# A minibinder against a hemerythrin domain-containing protein

The starting design is a 63-residue minibinder with three helices, set against a mostly helical site on a hemerythrin domain-containing protein from a Myxococcales bacterium.

Target sequence: MPHTRSSLDYSKLPEHKFVGATSQPFVGIFKTLVAEHRDLASMIKRLAAAEDAKARAEIFPKLRDQLVAHEQGEMDLLYPLLRERGLTYGLAEQHDRSARKLEVIVGCLSGYSFSNPQWSETAQTLLEVFVQHVEEEEERVFALAQEALGGECAEQVGARYRELKGQVKEWQQGERKV

Starting design: MSITLENLDDYLELVEELLKEYREYFKKNGIKPPPKEQQGFILQTKYPDLFKKFMKKVEEKMK

Here is the predicted structure of the unmutated complex.
């Protein structure tokens, strides 16, 4: 299994951004999202390396479903809270565009037959955009966001995220025939 | 033509334009339109056939 970039070593955050501060471990929603980043990155790498339709058909529906739920949780639950705060407002605005990039690429792949000759290049684009999205979040956004929200709020948002994932999963299973 | 980092911004602009058209389609067919920021993922999750038609149109316009 190829190594994704390891999770943020909190002692390695850029010094100019956290003068005098000690990094804290991620909790609640942030811990959950970081773990999901690793699972998603692994699946996207496998998808990008897949060269035949059977492998793509085994990987892509699972990846799509998990990535969609992941990004919906960020867009519905996390980033609106950051938008309400002056210190983190700009981070939320940047996220909307980044998430839209992922959405469009996944949409293109969803329209391809699994034997489409452009599959590998498009999957590689997804990997590149996803890595950039994750790096921005784990190296900059999440530390500032957890500081702004606090641990209790992070845990509450994490609980709401688990509920949202359940609802999205039901939609994905119940609405496929329509 | 495949989507790449170089042409990604063009795809984003086209998607935003087409999503405006699809809000009217939702109203016309009695479907509650999703929040603007979620329309692509909501279409993909809740209305997969409609989403496939939407993305097919995007791909055709990008040629």
């Amino acid at each position: 299994m190829p190594h994704t970039r390891s999770s943020l070593d909190y002692s390695k955050l850029p010094e100019h951004k956290f003068v005098g501060a000690t990094s804290q471990p991620f909790v609640g929603i942030f811990k959950t999202l970081v773990a999901e980043h690793r699972d998603l990155a692994s699946m996207i790498k496998r998808l990008a390396a897949a060269e035949d339709a059977k492998a793509r058909a085994e990987i892509f529906p699972k990846l799509r479903d998990q990535l969609v739920a992941h990004e919906q949780g960020e867009m519905d639950l996390l980033y609106p809270l950051l938008r309400e705060r002056g210190l983190t407002y700009g981070l939320a605005e940047q996220h909307d565009r980044s998430a839209r990039k992922l959405e469009v690429i996944v949409g293109c792949l969803s329209g391809y037959s699994f034997s489409n000759p452009q599959w590998s290049e498009t999957a590689q684009t997804l990997l590149e955009v996803f890595v950039q999205h994750v790096e921005e979040e784990e190296e900059r956004v999440f530390a500032l966001a957890q500081e702004a929200l606090g641990g209790e709020c992070a845990e509450q948002v994490g609980a709401r995220y688990r509920e949202l994932k359940g609802q999205v999963k039901e939609w994905q299973q119940g609405e496929r025939k329509v | 033509m495949s989507i790449t980092l170089e042409n990604l911004d063009d795809y984003l602009e086209l998607v935003e334009e087409l999503l405006k058209e699809y809000r009217e389609y939702f109203k016309k067919n009695g479907i509650k339109p999703p929040p603007k920021e979620q329309q692509g993922f909501i279409l993909q999750t809740k209305y997969p056939d409609l989403f496939k038609k939407f993305m097919k149109k995007v791909e055709e316009k990008m040629k």

The binder's N-terminal loop lies by target Thr122 and Thr125, helix 1 runs along target Arg100 and Val104, and helix 3 covers target Gly107 and Cys108. From helix 2, Phe41 sits among target Val68, Glu71, Met75, Leu102 and Glu103. All structures and binding outcomes here are computed, not measured. Edits always name binder residues.

## Around target Glu103 and Gly107

Here Val15→Ile, Phe41→Val and Met55→Leu together lower predicted binding. The original residues touch target Val104, the Val68/Met75 pocket and Gly107/Cys108, respectively. The new design cannot be placed reliably, so its contacts offer no explanation, and the start remains the current lead.

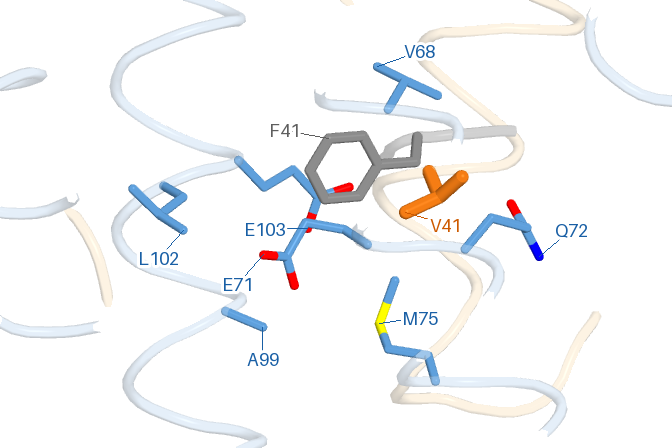
Phe41→Val near target Val68, Met75 and Glu103, with the old side chain gray, the new one orange and target residues blue. Each close-up shows one of several predicted models, with close polar atoms joined by dashes; the discussion ignores those that don't recur across predictions.

Consider Val15→Tyr, which is predicted to improve binding. Valine touches only target Val104; tyrosine keeps that contact and also packs against and hydrogen-bonds to target Glu103. A long ring with a polar tip probably suits this boundary between nonpolar and charged surface. This design becomes the current lead.

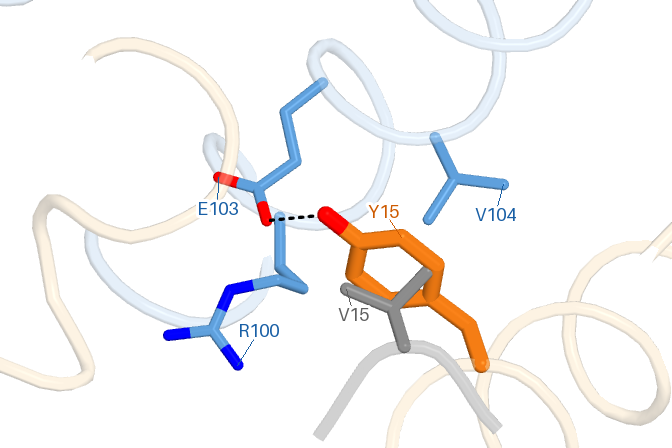
Val15→Tyr beside target Arg100, Glu103 and Val104.

Modelled binding strength for Lys36→Ala, Lys46→Pro and Phe51→Met seems level with the current lead. Ala36 only grazes target Gln72, Pro46 loses lysine's contact with target Trp171, and Met51 covers target Gly107 as phenylalanine does. The binder shifts, trading some contacts for others, and the edits are not kept.

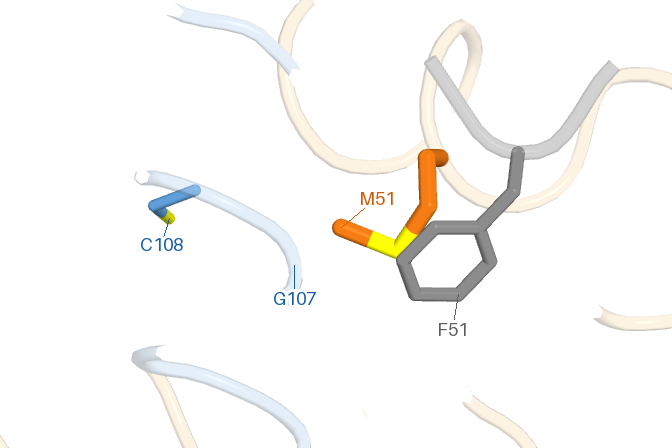
Phe51→Met beside target Gly107 and Cys108.

The design with Phe41→Trp and Glu59→Ile is expected to bind more tightly than the current lead. In helix 2, tryptophan keeps phenylalanine's contacts, adds target Leu67 and Met75, and hydrogen-bonds to target Glu103. In helix 3, isoleucine settles onto target Cys108 and Tyr112, which glutamate only skims. Either could help by covering nonpolar surface, and both are carried forward.

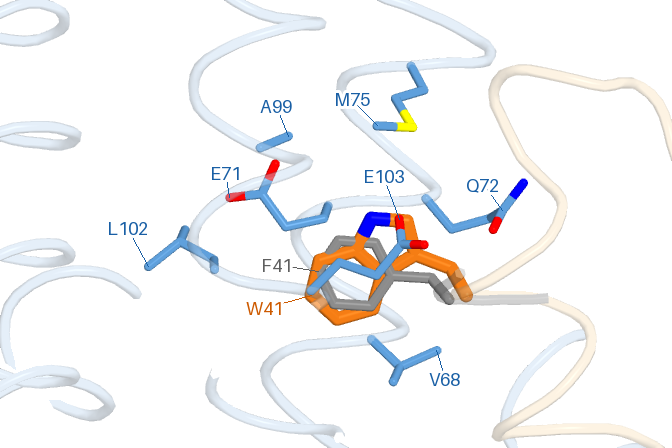
Phe41→Trp among target Val68, Glu71, Met75, Leu102 and Glu103.

## The N-terminal loop and the periphery

Here's what Ser2→Ala, Leu12→Val and Thr45→Leu do: they raise predicted affinity. Ala2 gives up a hydrogen bond to target Glu121 but rests against it and Gln118. Val12 keeps target Lys101 and Val104 while losing Arg100. Leu45 retains target Trp171 and Gln172, reaches Val168 and adds a backbone hydrogen bond to Trp171. Leucine plausibly suits that nonpolar patch, though its share is not isolated. All three join the current lead.

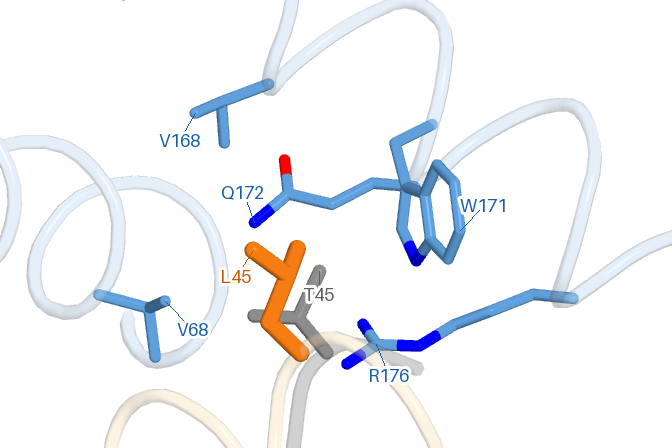
Thr45→Leu near target Val168, Trp171 and Gln172.

Here Ile3→Val, Gln44→Met and Met55→Ile raise computed binding. The shorter Val3 loses target Val104 and Ile105 but keeps Cys108, Thr122 and the backbone hydrogen bonds to Thr122 and Thr125. Met44 lies against target Glu103, where glutamine makes only glancing contacts nearby. Ile55 covers target Gly107 and Cys108 as before. The contacts single out no cause, and all three edits are kept.

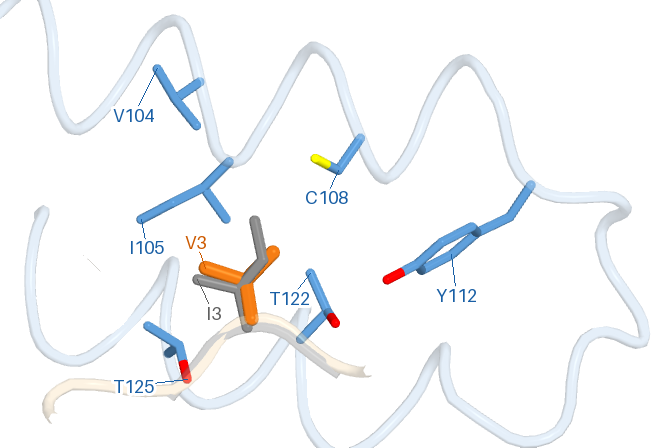
Ile3→Val near target Cys108, Thr122 and Thr125.

Consider Val3→His, which is predicted to worsen binding. Histidine holds no stable contact, losing valine's packing and both backbone hydrogen bonds, while binder Ala2 leaves target Gln118 and Glu121. The bulkier, polar ring probably cannot tuck in as valine and isoleucine do. Val3 stays.

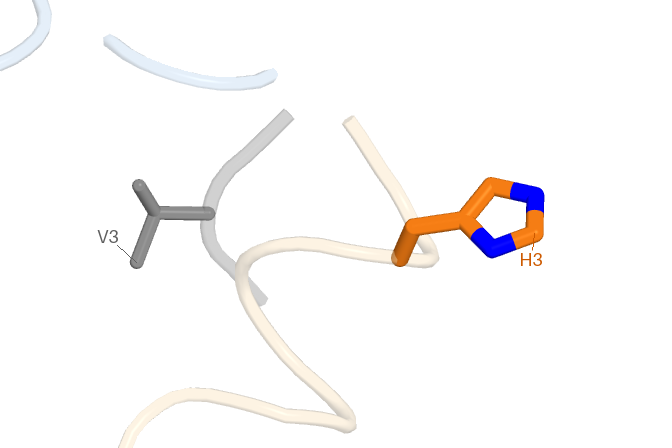
Val3→His, with the old binder laid onto the new pose and no target residue close enough to draw.

Modelled binding strength for Glu6→Lys, Tyr25→Trp and Asp49→Lys seems higher than for the current lead. None of these positions holds a stable target contact before or after, so contacts do not explain the gain. The more positive overall charge or an effect on the fold might contribute. This design becomes the current lead.

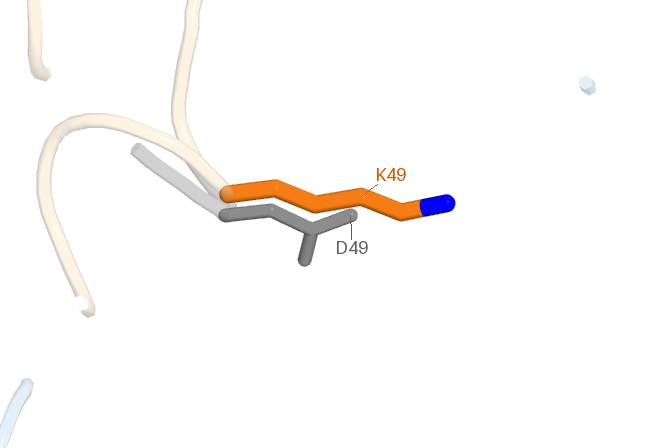
Asp49→Lys, with no target residue close enough to draw.

## Helices 2 and 3 and their neighbours

The design with Trp41→Phe, Lys46→Gln and Ile59→Glu is expected to bind less tightly than the current lead. Phe41 loses target Leu67, Leu102 and the hydrogen bond to Glu103. Glu59 only brushes the target Cys108/Tyr112 patch that isoleucine covers, while Gln46 still touches target Trp171. This supports the earlier Trp41/Ile59 pairing without separating the two, and the edits are dropped.

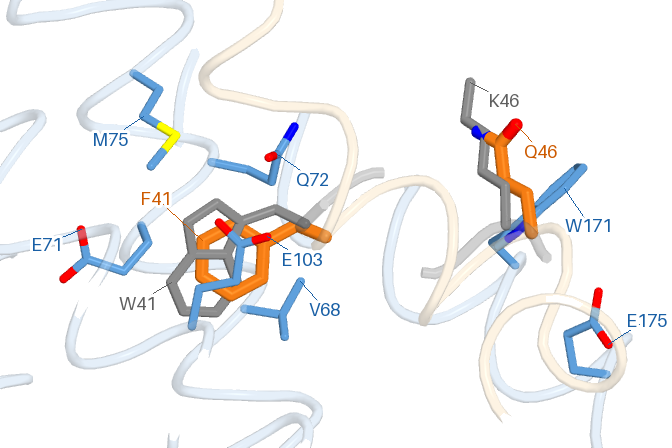
Trp41→Phe and Lys46→Gln near target Val68, Met75, Glu103 and Trp171.

Here's what Tyr11→Leu, Gln38→Ile and Met44→Ser do: they sharply lower predicted affinity. Leu11 loses target Cys108 and hardly reaches Val104. Ser44 loses the contact that methionine makes with target Val68 in the current lead. Ile38 keeps target Met75 and adds Gln72. Shrinking two side chains that cover nonpolar surface is a likely cost, and none of the edits is kept.

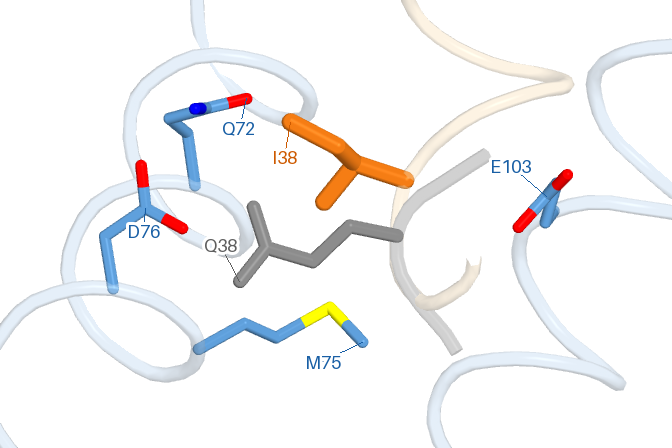
Gln38→Ile near target Gln72, Met75 and Asp76.

Here Lys52→Arg keeps computed binding steady. Lysine just brushes target Ser110, whereas arginine hydrogen-bonds to its backbone. A bond at the edge of the site may gain little over bonding to water. Lys52 stays.

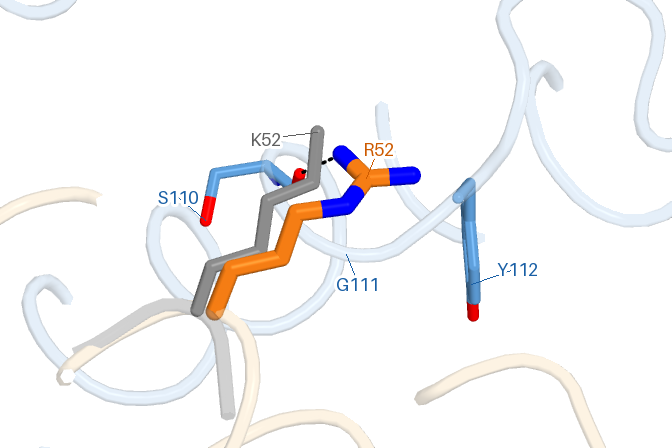
Lys52→Arg beside target Ser110, Gly111 and Tyr112.

Consider Glu21→Lys, Gln39→Thr and Lys52→Arg, which are predicted to leave binding about the same. Positions 21 and 39 have no lasting target contact in either form, and Arg52 again bonds to the backbone of target Ser110. Adding positive charge evidently does not always help, and the current lead stands.

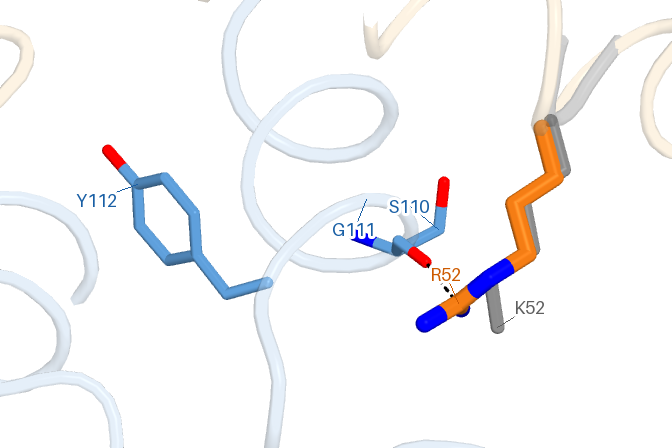
Lys52→Arg near target Ser110, Gly111 and Tyr112.

Modelled binding strength for Tyr15→Leu, Gln38→Trp and Trp41→Leu seems far lower than for the current lead. Leu15 loses target Arg100, Leu41 retains only target Val68 and Glu103, and neither keeps its predecessor's hydrogen bond to Glu103. Trp38 leaves target Met75 and merely grazes Gln72 and Asp76. Losing both aromatic anchors probably matters, though the edits are not separated. All are discarded.

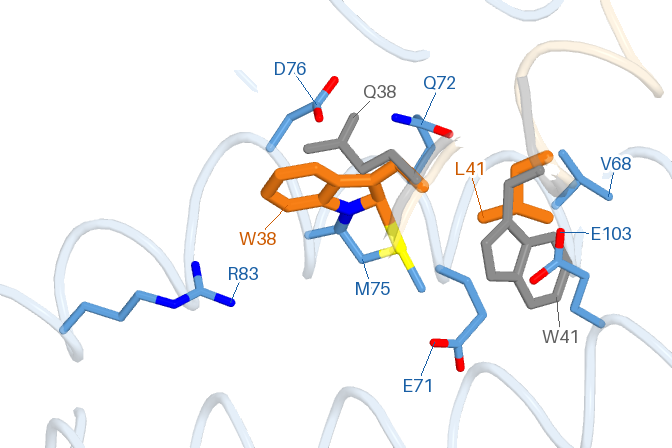
Trp41→Leu and Gln38→Trp near target Val68, Gln72, Met75, Asp76 and Glu103.

The Phe51→Asp design is expected to bind less tightly than the current lead. Aspartate loses the contact with target Gly107, and binder Ile55 and Ile59 come off target Cys108. Glycine leaves an open patch of helix that phenylalanine or methionine can cover, but a short, charged side chain apparently cannot. Phe51 stays.

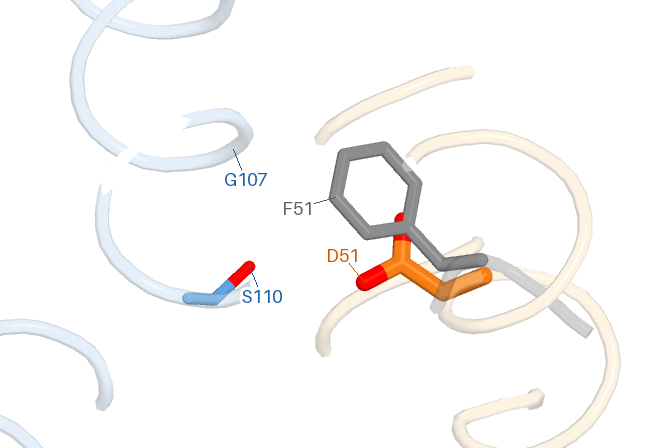
Phe51→Asp near target Gly107 and Ser110.

## Helix 1 beside target Glu128

Here's what Leu5→Arg and Ile42→Val do: they leave predicted affinity about unchanged. Arg5 forms a salt bridge with target Glu128, which leucine only skims, and position 42 grazes target Gln72 either way. Neither edit is kept.

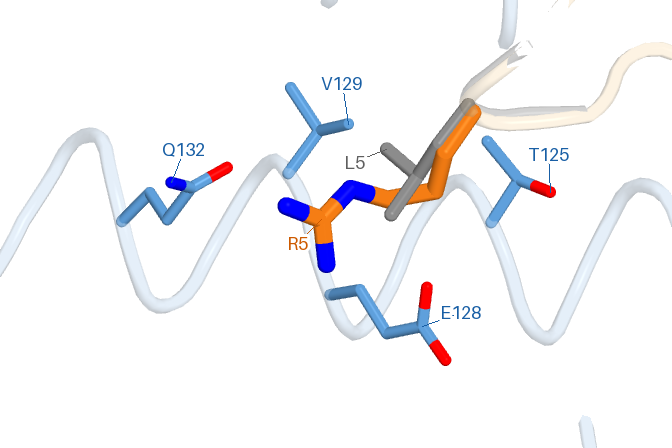
Leu5→Arg near target Thr125, Glu128, Val129 and Gln132.

Here Leu5→Arg alone keeps computed binding steady. This time arginine rests against target Glu128 and hydrogen-bonds to Gln132. The changing partners suggest a mobile side chain with little to add, and Leu5 stays.

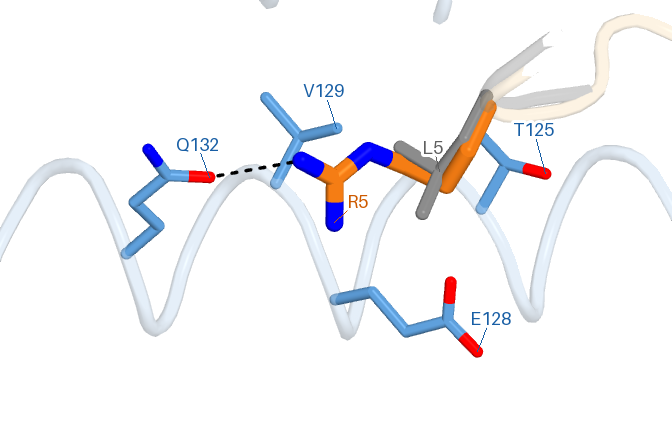
Leu5→Arg beside target Glu128 and Gln132.

## The whole interface

The best design overall is the one completed by Glu6→Lys, Tyr25→Trp and Asp49→Lys. It also carries Ser2→Ala, Ile3→Val, Leu12→Val, Val15→Tyr, Phe41→Trp, Gln44→Met, Thr45→Leu, Met55→Ile and Glu59→Ile. It is predicted to bind far better than the start, with a confidently modelled interface.

Final design: MAVTLKNLDDYVELYEELLKEYREWFKKNGIKPPPKEQQGWILMLKYPKLFKKFIKKVIEKMK

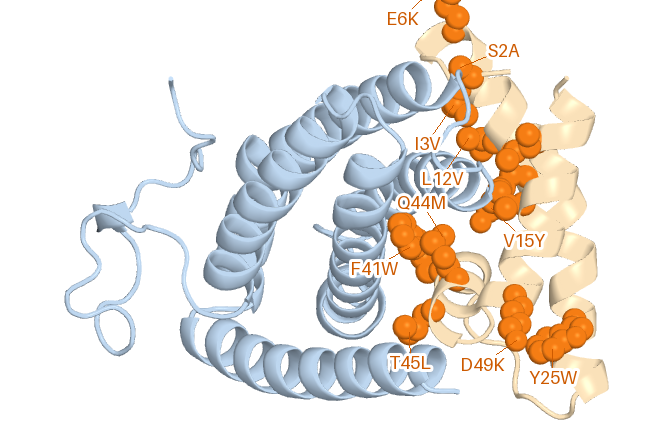
The whole final complex, with the target pale blue, the binder pale orange and side chains that differ from the start as orange spheres.

The predictions favor aromatics that both pack and hydrogen-bond around target Glu103: binder Tyr15 beside target Val104, and binder Trp41 in the pocket lined by target Leu67, Val68, Met75 and Leu102. They also favor a small branched residue at binder position 3, with its backbone bonded to target Thr122 and Thr125, and nonpolar cover from binder Phe51, Ile55 and Ile59 along target Gly107, Cys108 and Tyr112. Binder Tyr11, Met44 and Leu45 add packing, though the evidence for these, as for positions 41, 55 and 59, comes from combined edits.

The predictions argue against histidine at binder position 3, aspartate at 51, and combinations that shrink the aromatic anchors. Extra polar contacts from positions 5 and 52 bring no clear predicted gain.